The binder, a nanobody, covers a surface on its target, a polyketide cyclase from Alphaproteobacteria, where three kinds of terrain meet. There is an acidic loop with an aromatic side chain in its midst, a glycine-rich loop interrupted by a cysteine and a leucine, and a helical face that offers small and greasy side chains between charged ones. No binding has been measured here: the structures are modelled, and every gain or loss comes from a computer's scoring of those predicted interfaces.

The target's sequence is MSKDTDLTLERTLNAPRDLVWRAWTTPEHLRKWWAPKPYETTEVEMDLRPGGKFRARMIGPDDFDTGDKGEGCFLEIVEGEKIVWTTALAGGWRPNAPDGEECGGLIFTAVLTFSDAGDGRTHYRVLAMHTTPEGAKAHADMGFHEGWGTCADQLGEVAATLKG
The starting nanobody, the first parent, is QVQLVESGGGLVQPGGSLRLSCAASGIILSKYSAGWYRQAPGKQRELVARSYRGGSTIYADSVKGRFTISRDNDKSTVYLQMNSLKPEDTAVYYCNIIKEFMGYPDDKGSWGQGTQVTVSS

Structure prediction before any mutation:
């Protein structure tokens, strides 16, 4: 497995796996944690099935706003265990336009796994796979580990509120 | 308001060099991803090179080894050094500035007016 095209993140979240899963797979919960503060998620479109649309609109400092951009596609769903999605495709398996019509953005596929970590906790692992080492380096230089790490910590926090 | 002004285009013989500049006003350039695109008549606009805000760069395969994107954040200027120019490099070259976060672009990128590069014997 090529390490230079891949970025990884791991966390042990202080919430049971079923609550972490619910916080990830319920749009109203996902919008609470998907963007690291001070960024916010304002819209979530999630058709949780292989080939389903996945889009989260984010806003942030200096009038940052992803608008209608950033639609991806789910590739694999194993309930309570695994989510795979990609920015390479839009809903319905349709290829996203190459960079030249839609500026910026990175192409990657994310593999997320959820497993029990004992004591009511969840082991959350992210593998982000890029088309080239340069793409992976660009993602890391944009703050992948800090940003996705903060988002994972926020996921655990939101999941913990779902106890009940 | 963001304003982008390209300069440095012109007529050059095959094998020659040009350096394009894009003066970006109204922004703090270090917060942006910057790119050069080109469009030849009858063709779709294509990415030539992009400089991400972390310093990483990418290039179209057709220009790798010949073109270099760079920036001077203090002067708010983006550059494209073009060496070993070929007739197929003839196009209008556009500067693009856009914010990105976690690999997702802002919906409001900015474009310059373009500068013509013509490679002809």
């Amino acid at each position: 497995m090529s390490k230079d095209t891949d970025l990884t993140l791991e966390r042990t979240l202080n919430a049971p796996r079923d609550l972490v899963w619910r916080a990830w797979t319920t749009p109203e919960h996902l919008r609470k944690w998907w963007a690291p503060k001070p960024y916010e998620t304002t819209e979530v479109e999630m058709d949780l099935r292989p080939g389903g649309k996945f889009r989260a609109r984010m806003i942030g400092p200096d009038d940052f706003d992803t608008g209608d951009k950033g639609e991806g596609c789910f590739l694999e769903i194993v309930e309570g265990e695994k989510i795979v999605w990609t920015t390479a495709l839009a809903g319905g398996w349709r290829p996203n336009a190459p960079d030249g019509e839609e500026c910026g953005g990175l192409i990657f596929t994310a593999v997320l796994t959820f497993s029990d970590a004992g004591d009511g906790r969840t082991h959350y692992r992210v593998l982000a796979m890029h088309t080239t080492p340069e793409g992976a380096k660009a993602h890391a230089d944009m703050g992948f580990h800090e940003g996705w790490g903060t988002c994972a910590d926020q996921l655990g926090e939101v999941a913990a509120t779902l106890k009940g | 308001q963001v304003q982008l002004v390209e300069s440095g285009g012109g007529l050059v013989q095959p094998g020659g060099s040009l350096r394009l500049s894009c003066a970006a006003s109204g922004i703090i350039l270090s917060k942006y991803s910057a790119g050069w695109y080109r469009q030849a008549p009858g063709k779709q606009r294509e990415l030539v090179a992009r400089s991400y805000r972390g310093g990483s760069t990418i290039y179209a395969d057709s220009v790798k080894g010949r073109f270099t994107i760079s920036r001077d954040n203090d002067k708010s200027t983006v550059y494209l050094q073009m060496n070993s120019l070929k007739p197929e490099d003839t196009a209008v070259y556009y500067c693009n500035i856009i914010k990105e976060f976690m690999g997702y672009p802002d919906d409001k990128g900015s474009w310059g007016q373009g500068t013509q590069v013509t490679v002809s014997s």

Residues are counted sequentially along each chain, so the nanobody numbers are not those of an antibody scheme. In the starting model the long CDR3 does most of the work. Its F101 sits among target residues P36, Y39, M58 and F64, while M102 reaches P36, W148 and C151. Binder residues D106 and D107 run beside the target's acidic loop around D65. CDR2 covers the helical side, with Y52 against the target's L106, A138 and M142, and S56 near A138 and D141.

The first variant carries F101W, in CDR3. It underperforms the parent in silico by a wide margin. F101 touches four target residues, P36, Y39, M58 and F64; W101 keeps only Y39, which it both packs against and hydrogen-bonds. Nearby, G103 loses its backbone pairing with the target's L106, and D106 loses its bond to the backbone of D65. The larger tryptophan probably fits this pocket poorly, and one new hydrogen bond does not make up for it. The parent stays as it was.

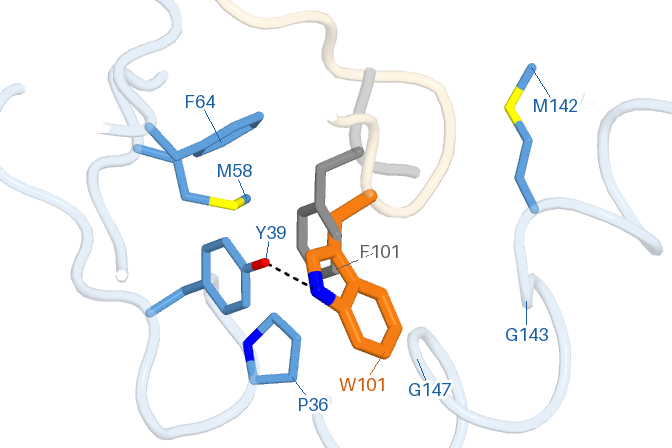
F101W in close-up, with the old side chain in gray, the new one in orange and target residues including P36, Y39, M58 and F64 in blue. In every panel, a dashed line is a polar contact in that particular model; the description keeps to bonds found in a majority of the models.

The next variant combines K31R in CDR1 with I98P and K108Y in CDR3. In silico it falls far short of the parent. Before the change, I98 rests on the target's C103, while K31 and K108 make only light contact with D62 and D65. The model gives no reliable placement for the new side chains, so their contacts cannot be compared. Nor can the loss be assigned to one mutation, and the starting design remains the parent.

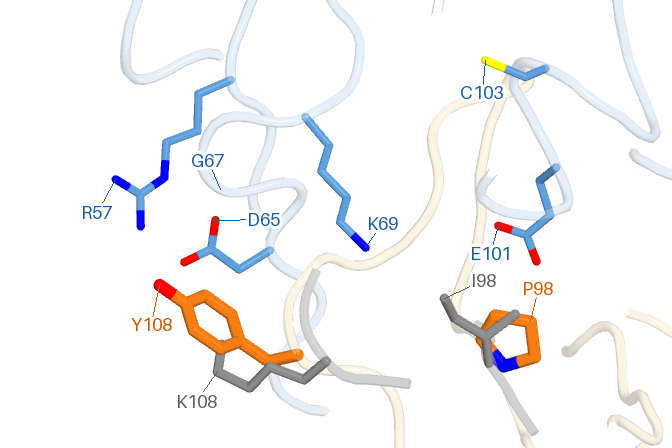
I98P and K108Y in close-up, near target residues C103, D65 and K69.

Another triple variant joins G54R and I58L in CDR2 to P105L in CDR3. It performs about level with the parent in silico. R54 gains a hydrogen bond to the backbone of the target's D141 and a salt bridge with E146, where G54 had only grazed D141. L58 stays against E134, as I58 did. L105 gives up C103 and G105 but keeps G104 and adds M142. Elsewhere, binder residue M102 gains a backbone pairing with M142 and loses C151, and Y37 and N96 each lose a contact. The gains and losses may simply offset one another. The parent does not change.

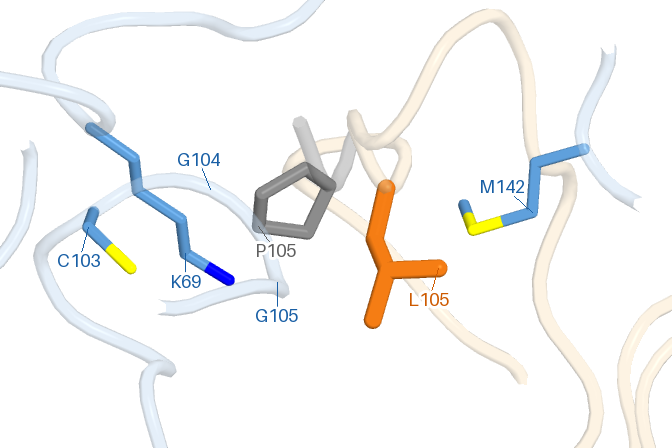
P105L in close-up, facing target residues C103, G104, G105 and M142.

N96Y, at the start of CDR3, is the only mutation in the following variant. It too is roughly a match for the parent in silico. Asparagine and tyrosine both pack on the target's C103, so the direct contact survives a large change in size. Three contacts made by other binder residues disappear: Y37 with G100, M102 with C151 and W111 with C103. The site seems tolerant, perhaps because the contact there is so limited. The design carried forward is still the original.

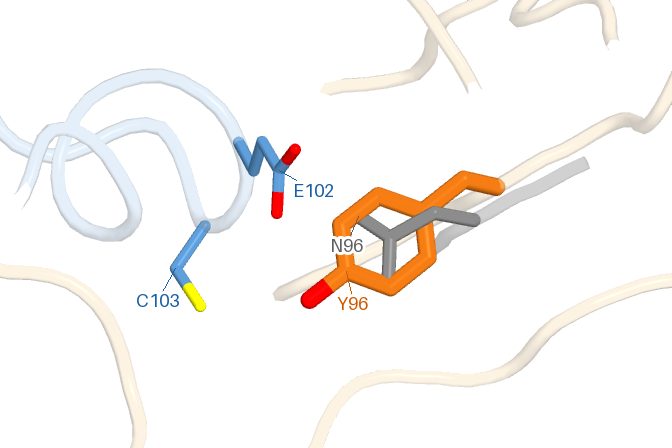
N96Y in close-up, beside target residues E102 and C103.

Next come S56L in CDR2 and F101L and D106R in CDR3, made together. This variant underperforms the parent severely in silico. In the parent, S56 packs on the target's A138 and hydrogen-bonds D141, F101 fills its four-residue pocket, and D106 bonds to the backbone of D65, packs on F64 and makes a hydrogen bond to K69 through its own backbone. None of the three replacements is placed with confidence, and this variant alone cannot say which one matters most. The parent is kept.

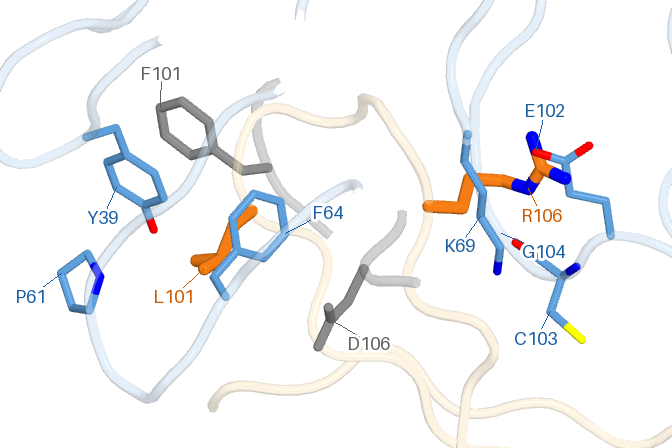
F101L and D106R, with the variant laid onto the earlier design's pose, near target residues Y39, F64, K69 and C103.

D106R is then tried by itself. Alone, it also underperforms the same parent by a wide margin in silico. It is therefore enough to cause a large predicted loss, though S56L and F101L may still have added to the previous one. The arginine has no dependable modelled position. A likely reason is that it is much longer than aspartate and carries the opposite charge, so it cannot simply take over the short acid's bond to the backbone of the target's D65. The parent keeps D106.

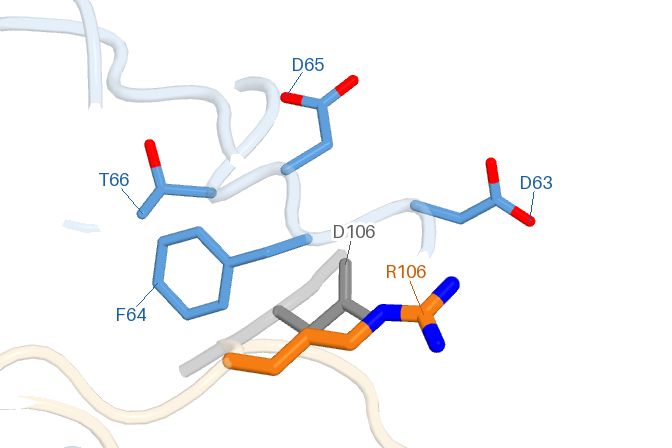
D106R in close-up, with target residues D63, F64, D65 and T66.

The next variant changes three CDR3 positions at once: E100M, P105S and D107K. It outperforms the parent in silico. E100 had made only slight contact with the target; M100 packs on G105 and M142. P105 had rested on C103, G104 and G105; S105 instead hydrogen-bonds K69 and the backbone of C103. At 107, an aspartate sitting close to the target's D65 becomes a lysine that forms a salt bridge with it, while the backbone pairing with D65 remains. The lysine does lie near the target's R57, a like charge. Replacing repulsion with attraction at D65 plausibly helps, but the three mutations are not separated. All three are carried forward in the new parent.

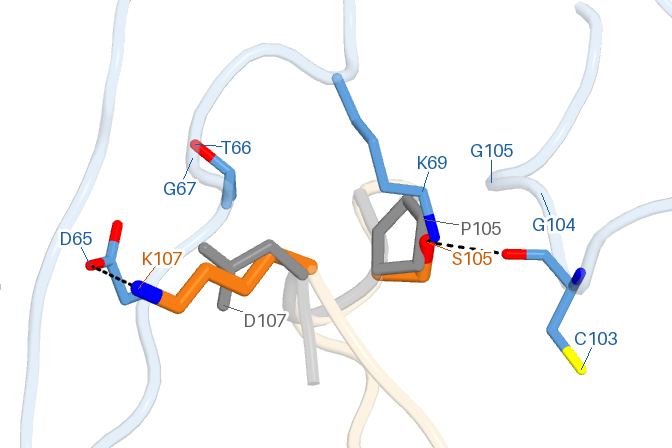
P105S and D107K in close-up, near target residues D65, K69, C103 and G104.

On this new parent, M102P alters the middle of CDR3. The variant underperforms by a wide margin in silico. M102 packs on the target's P36, G147 and W148, and its backbone hydrogen-bonds H139. P102 packs on H139, G143 and F144 instead, and that backbone bond is gone. R50 of the binder also loses a salt bridge with D99, although K99 gains one with D62. Proline's shorter, more rigid side chain probably cannot replace methionine's reach toward P36 and W148. M102 stays in the parent.

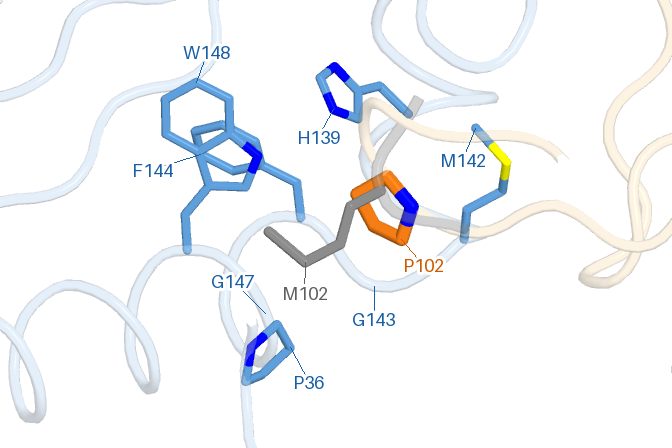
M102P in close-up, among target residues P36, H139, G143 and W148.

I98V, F101I and K107N, all in CDR3, make up the following variant. It underperforms the parent in silico. V98 touches the target's C103 only lightly, where I98 had packed on it. I101 keeps Y39 and F64 but loses P36 and M58. N107 retains the backbone pairing with D65 but gives up lysine's salt bridge. Less greasy surface and a missing charge pair would both fit the loss, yet the mutations cannot be ranked against each other. The parent is again retained.

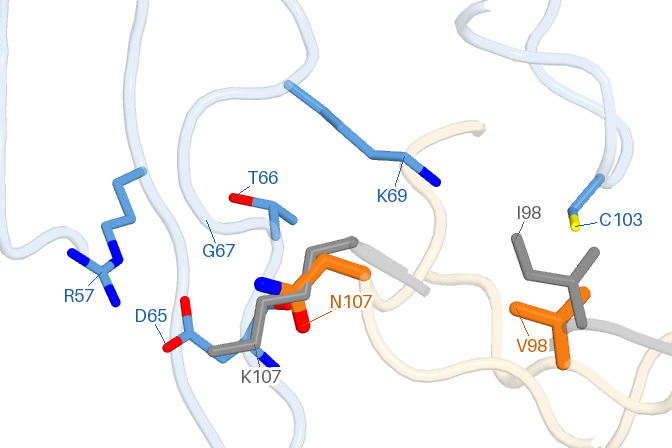
I98V and K107N in close-up, near target residues C103, D65 and G67.

In CDR2, Y52R is tested alone. In silico, this variant does worse than the parent. Y52 packs on the target's L106, A138 and M142; R52 leaves all three and forms a salt bridge with D99 as the whole pose shifts. Binder residues Y37 and L47 lose their contacts with D99. A charged side chain is probably a poor substitute for a broad aromatic one on this largely nonpolar patch. Y52 is kept.

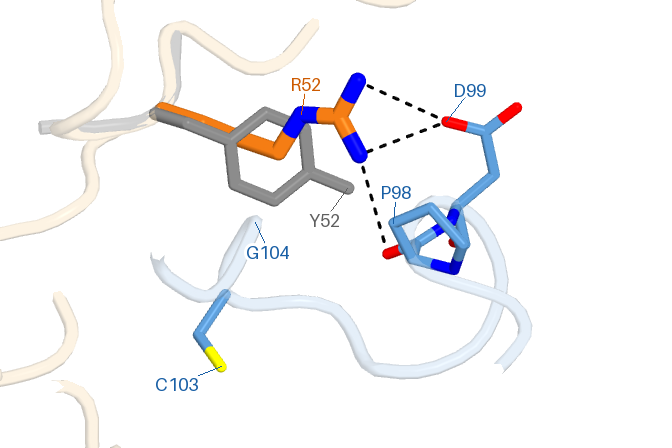
Y52R, with the old binder laid onto the new pose, near target residues D99, C103 and G104.

The next variant holds Y52P and S56Y in CDR2 together with Y104I in CDR3. It underperforms the parent in silico. P52 merely grazes C103 and G104, and Y56 finds no lasting contact with the target. I104 keeps T66 and adds K69 and G70, but loses M58. The pose shifts again, and Y37 and L47 once more lose D99. The loss of Y52's wide nonpolar contact may contribute, though the combination hides each mutation's share. None of the three is carried forward.

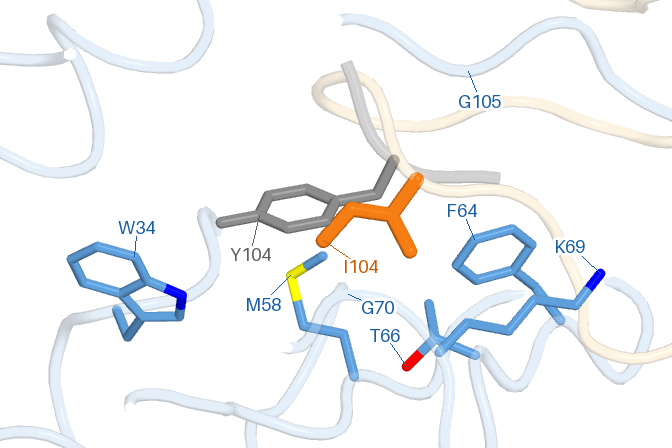
Y104I in close-up, around target residues M58, T66, K69 and G70.

D106W returns to the acidic loop as a single mutation. The variant underperforms the parent by a wide margin in silico. As with arginine at this position, the model offers no trustworthy placement for the new side chain. Tryptophan is bulky and has no acid group, so it probably cannot reproduce aspartate's bond to the backbone of the target's D65. D106 remains in the parent.

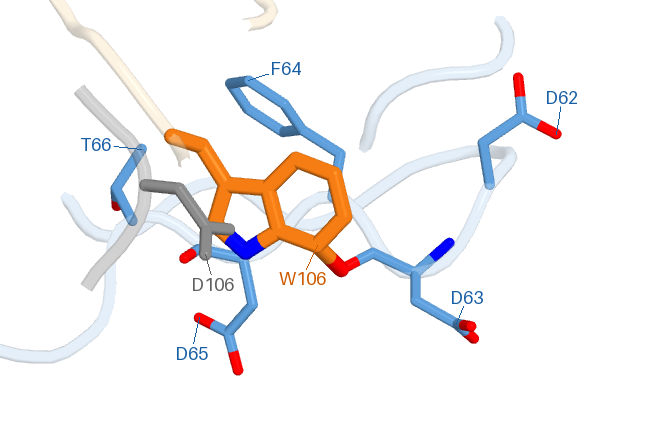
D106W in close-up, beside target residues D63, F64, D65 and T66.

Y52M, again a lone CDR2 mutation, follows. This variant underperforms the parent in silico. M52 still packs on the target's A138 but no longer on L106 or M142, and the contacts of Y37 and L47 with D99 disappear as well. Being nonpolar is evidently not sufficient here; the model seems to favor tyrosine's broad ring. The parent is unchanged.

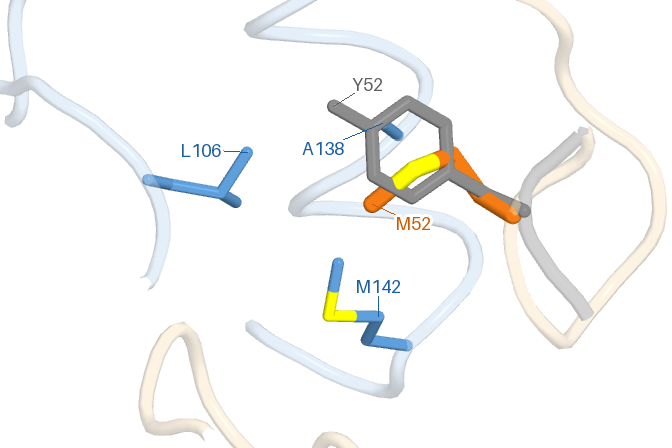
Y52M in close-up, against target residues L106, A138 and M142.

Also in CDR2, S56A trims a single hydroxyl group. The variant outperforms the parent in silico. It gives up the hydrogen bond to the target's D141, yet A56 packs on E134 and K137 as well as A138. A small, nonpolar side chain probably suits this close contact with the helix. M100 also gains C103, and Q44 gains E101. A56 joins the parent, alongside M100, S105 and K107.

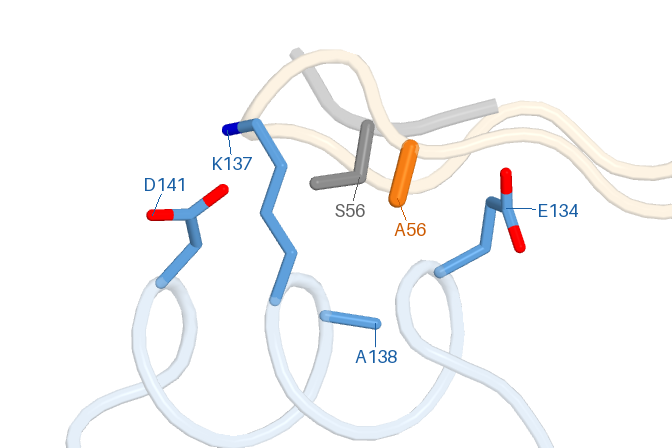
S56A in close-up, facing target residues E134, K137, A138 and D141.

K99N, in CDR3, is added to that parent. The variant outperforms it in silico. K99 hydrogen-bonds the backbone of the target's D62 and packs on F64; N99 keeps only F64. The listed contacts therefore do not explain the gain, which is all the more surprising because a positive charge is being removed beside an acidic loop. N99 is carried forward.

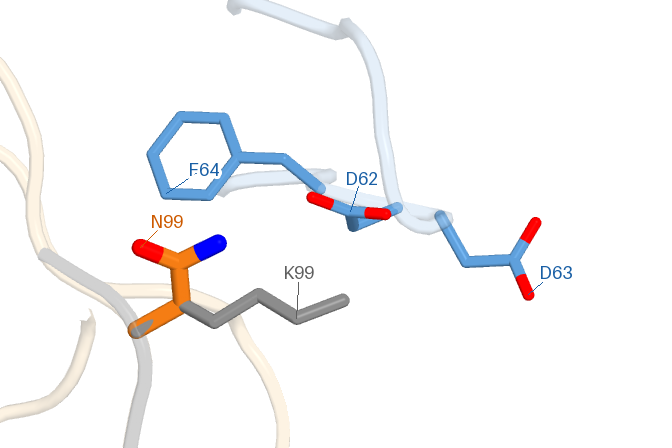
K99N in close-up, near target residues D62, D63 and F64.

This last variant is the best design overall, and it outperforms the starting nanobody by a wide margin in silico. It differs from the start by S56A, K99N, E100M, P105S and D107K. Its sequence is QVQLVESGGGLVQPGGSLRLSCAASGIILSKYSAGWYRQAPGKQRELVARSYRGGATIYADSVKGRFTISRDNDKSTVYLQMNSLKPEDTAVYYCNIINMFMGYSDKKGSWGQGTQVTVSS

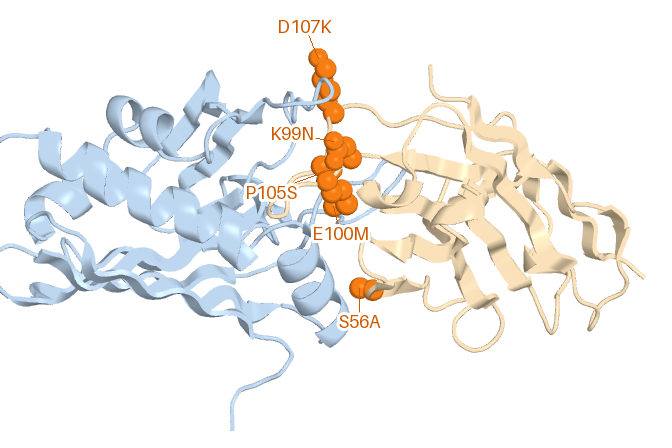
The whole final complex, with the target in pale blue, the binder in pale orange and the side chains that differ from the start shown as orange spheres.

What this target wants, as far as the predictions go, is a CDR3 that sets a greasy core beside a precise polar edge. At 101 they favor phenylalanine, which fills the pocket of P36, Y39, M58 and F64. Tryptophan alone does far worse, while leucine and isoleucine appear only in losing combinations. At 102 they favor methionine, which reaches P36 and W148, over proline.

Position 106 calls for aspartate, whose short acid bonds to the backbone of D65; arginine and tryptophan each bring a large predicted loss. Next to it, lysine at 107 can pair with D65, and serine at 105 can bond K69 and the backbone of C103. Those two arrived together with methionine at 100, so their separate values are unknown. Asparagine at 99 is favored over lysine, for reasons the contacts leave open.

On the helical side, tyrosine at 52 covers L106, A138 and M142, and neither arginine nor methionine replaces it well. Position 56 favors a small, nonpolar alanine over serine; leucine and tyrosine there were tried only within losing combinations. Position 96 is permissive, accepting asparagine or tyrosine. At 98, isoleucine's contact with C103 looks worth keeping, though valine and proline were never tested alone.

The predictions thus advise against placing an acid at 107 opposite D65, a charge at 52 on the nonpolar patch, or bulk at 106. They also caution against counting hydrogen bonds alone: S56A gives one up and still gains, while F101W adds one and loses heavily.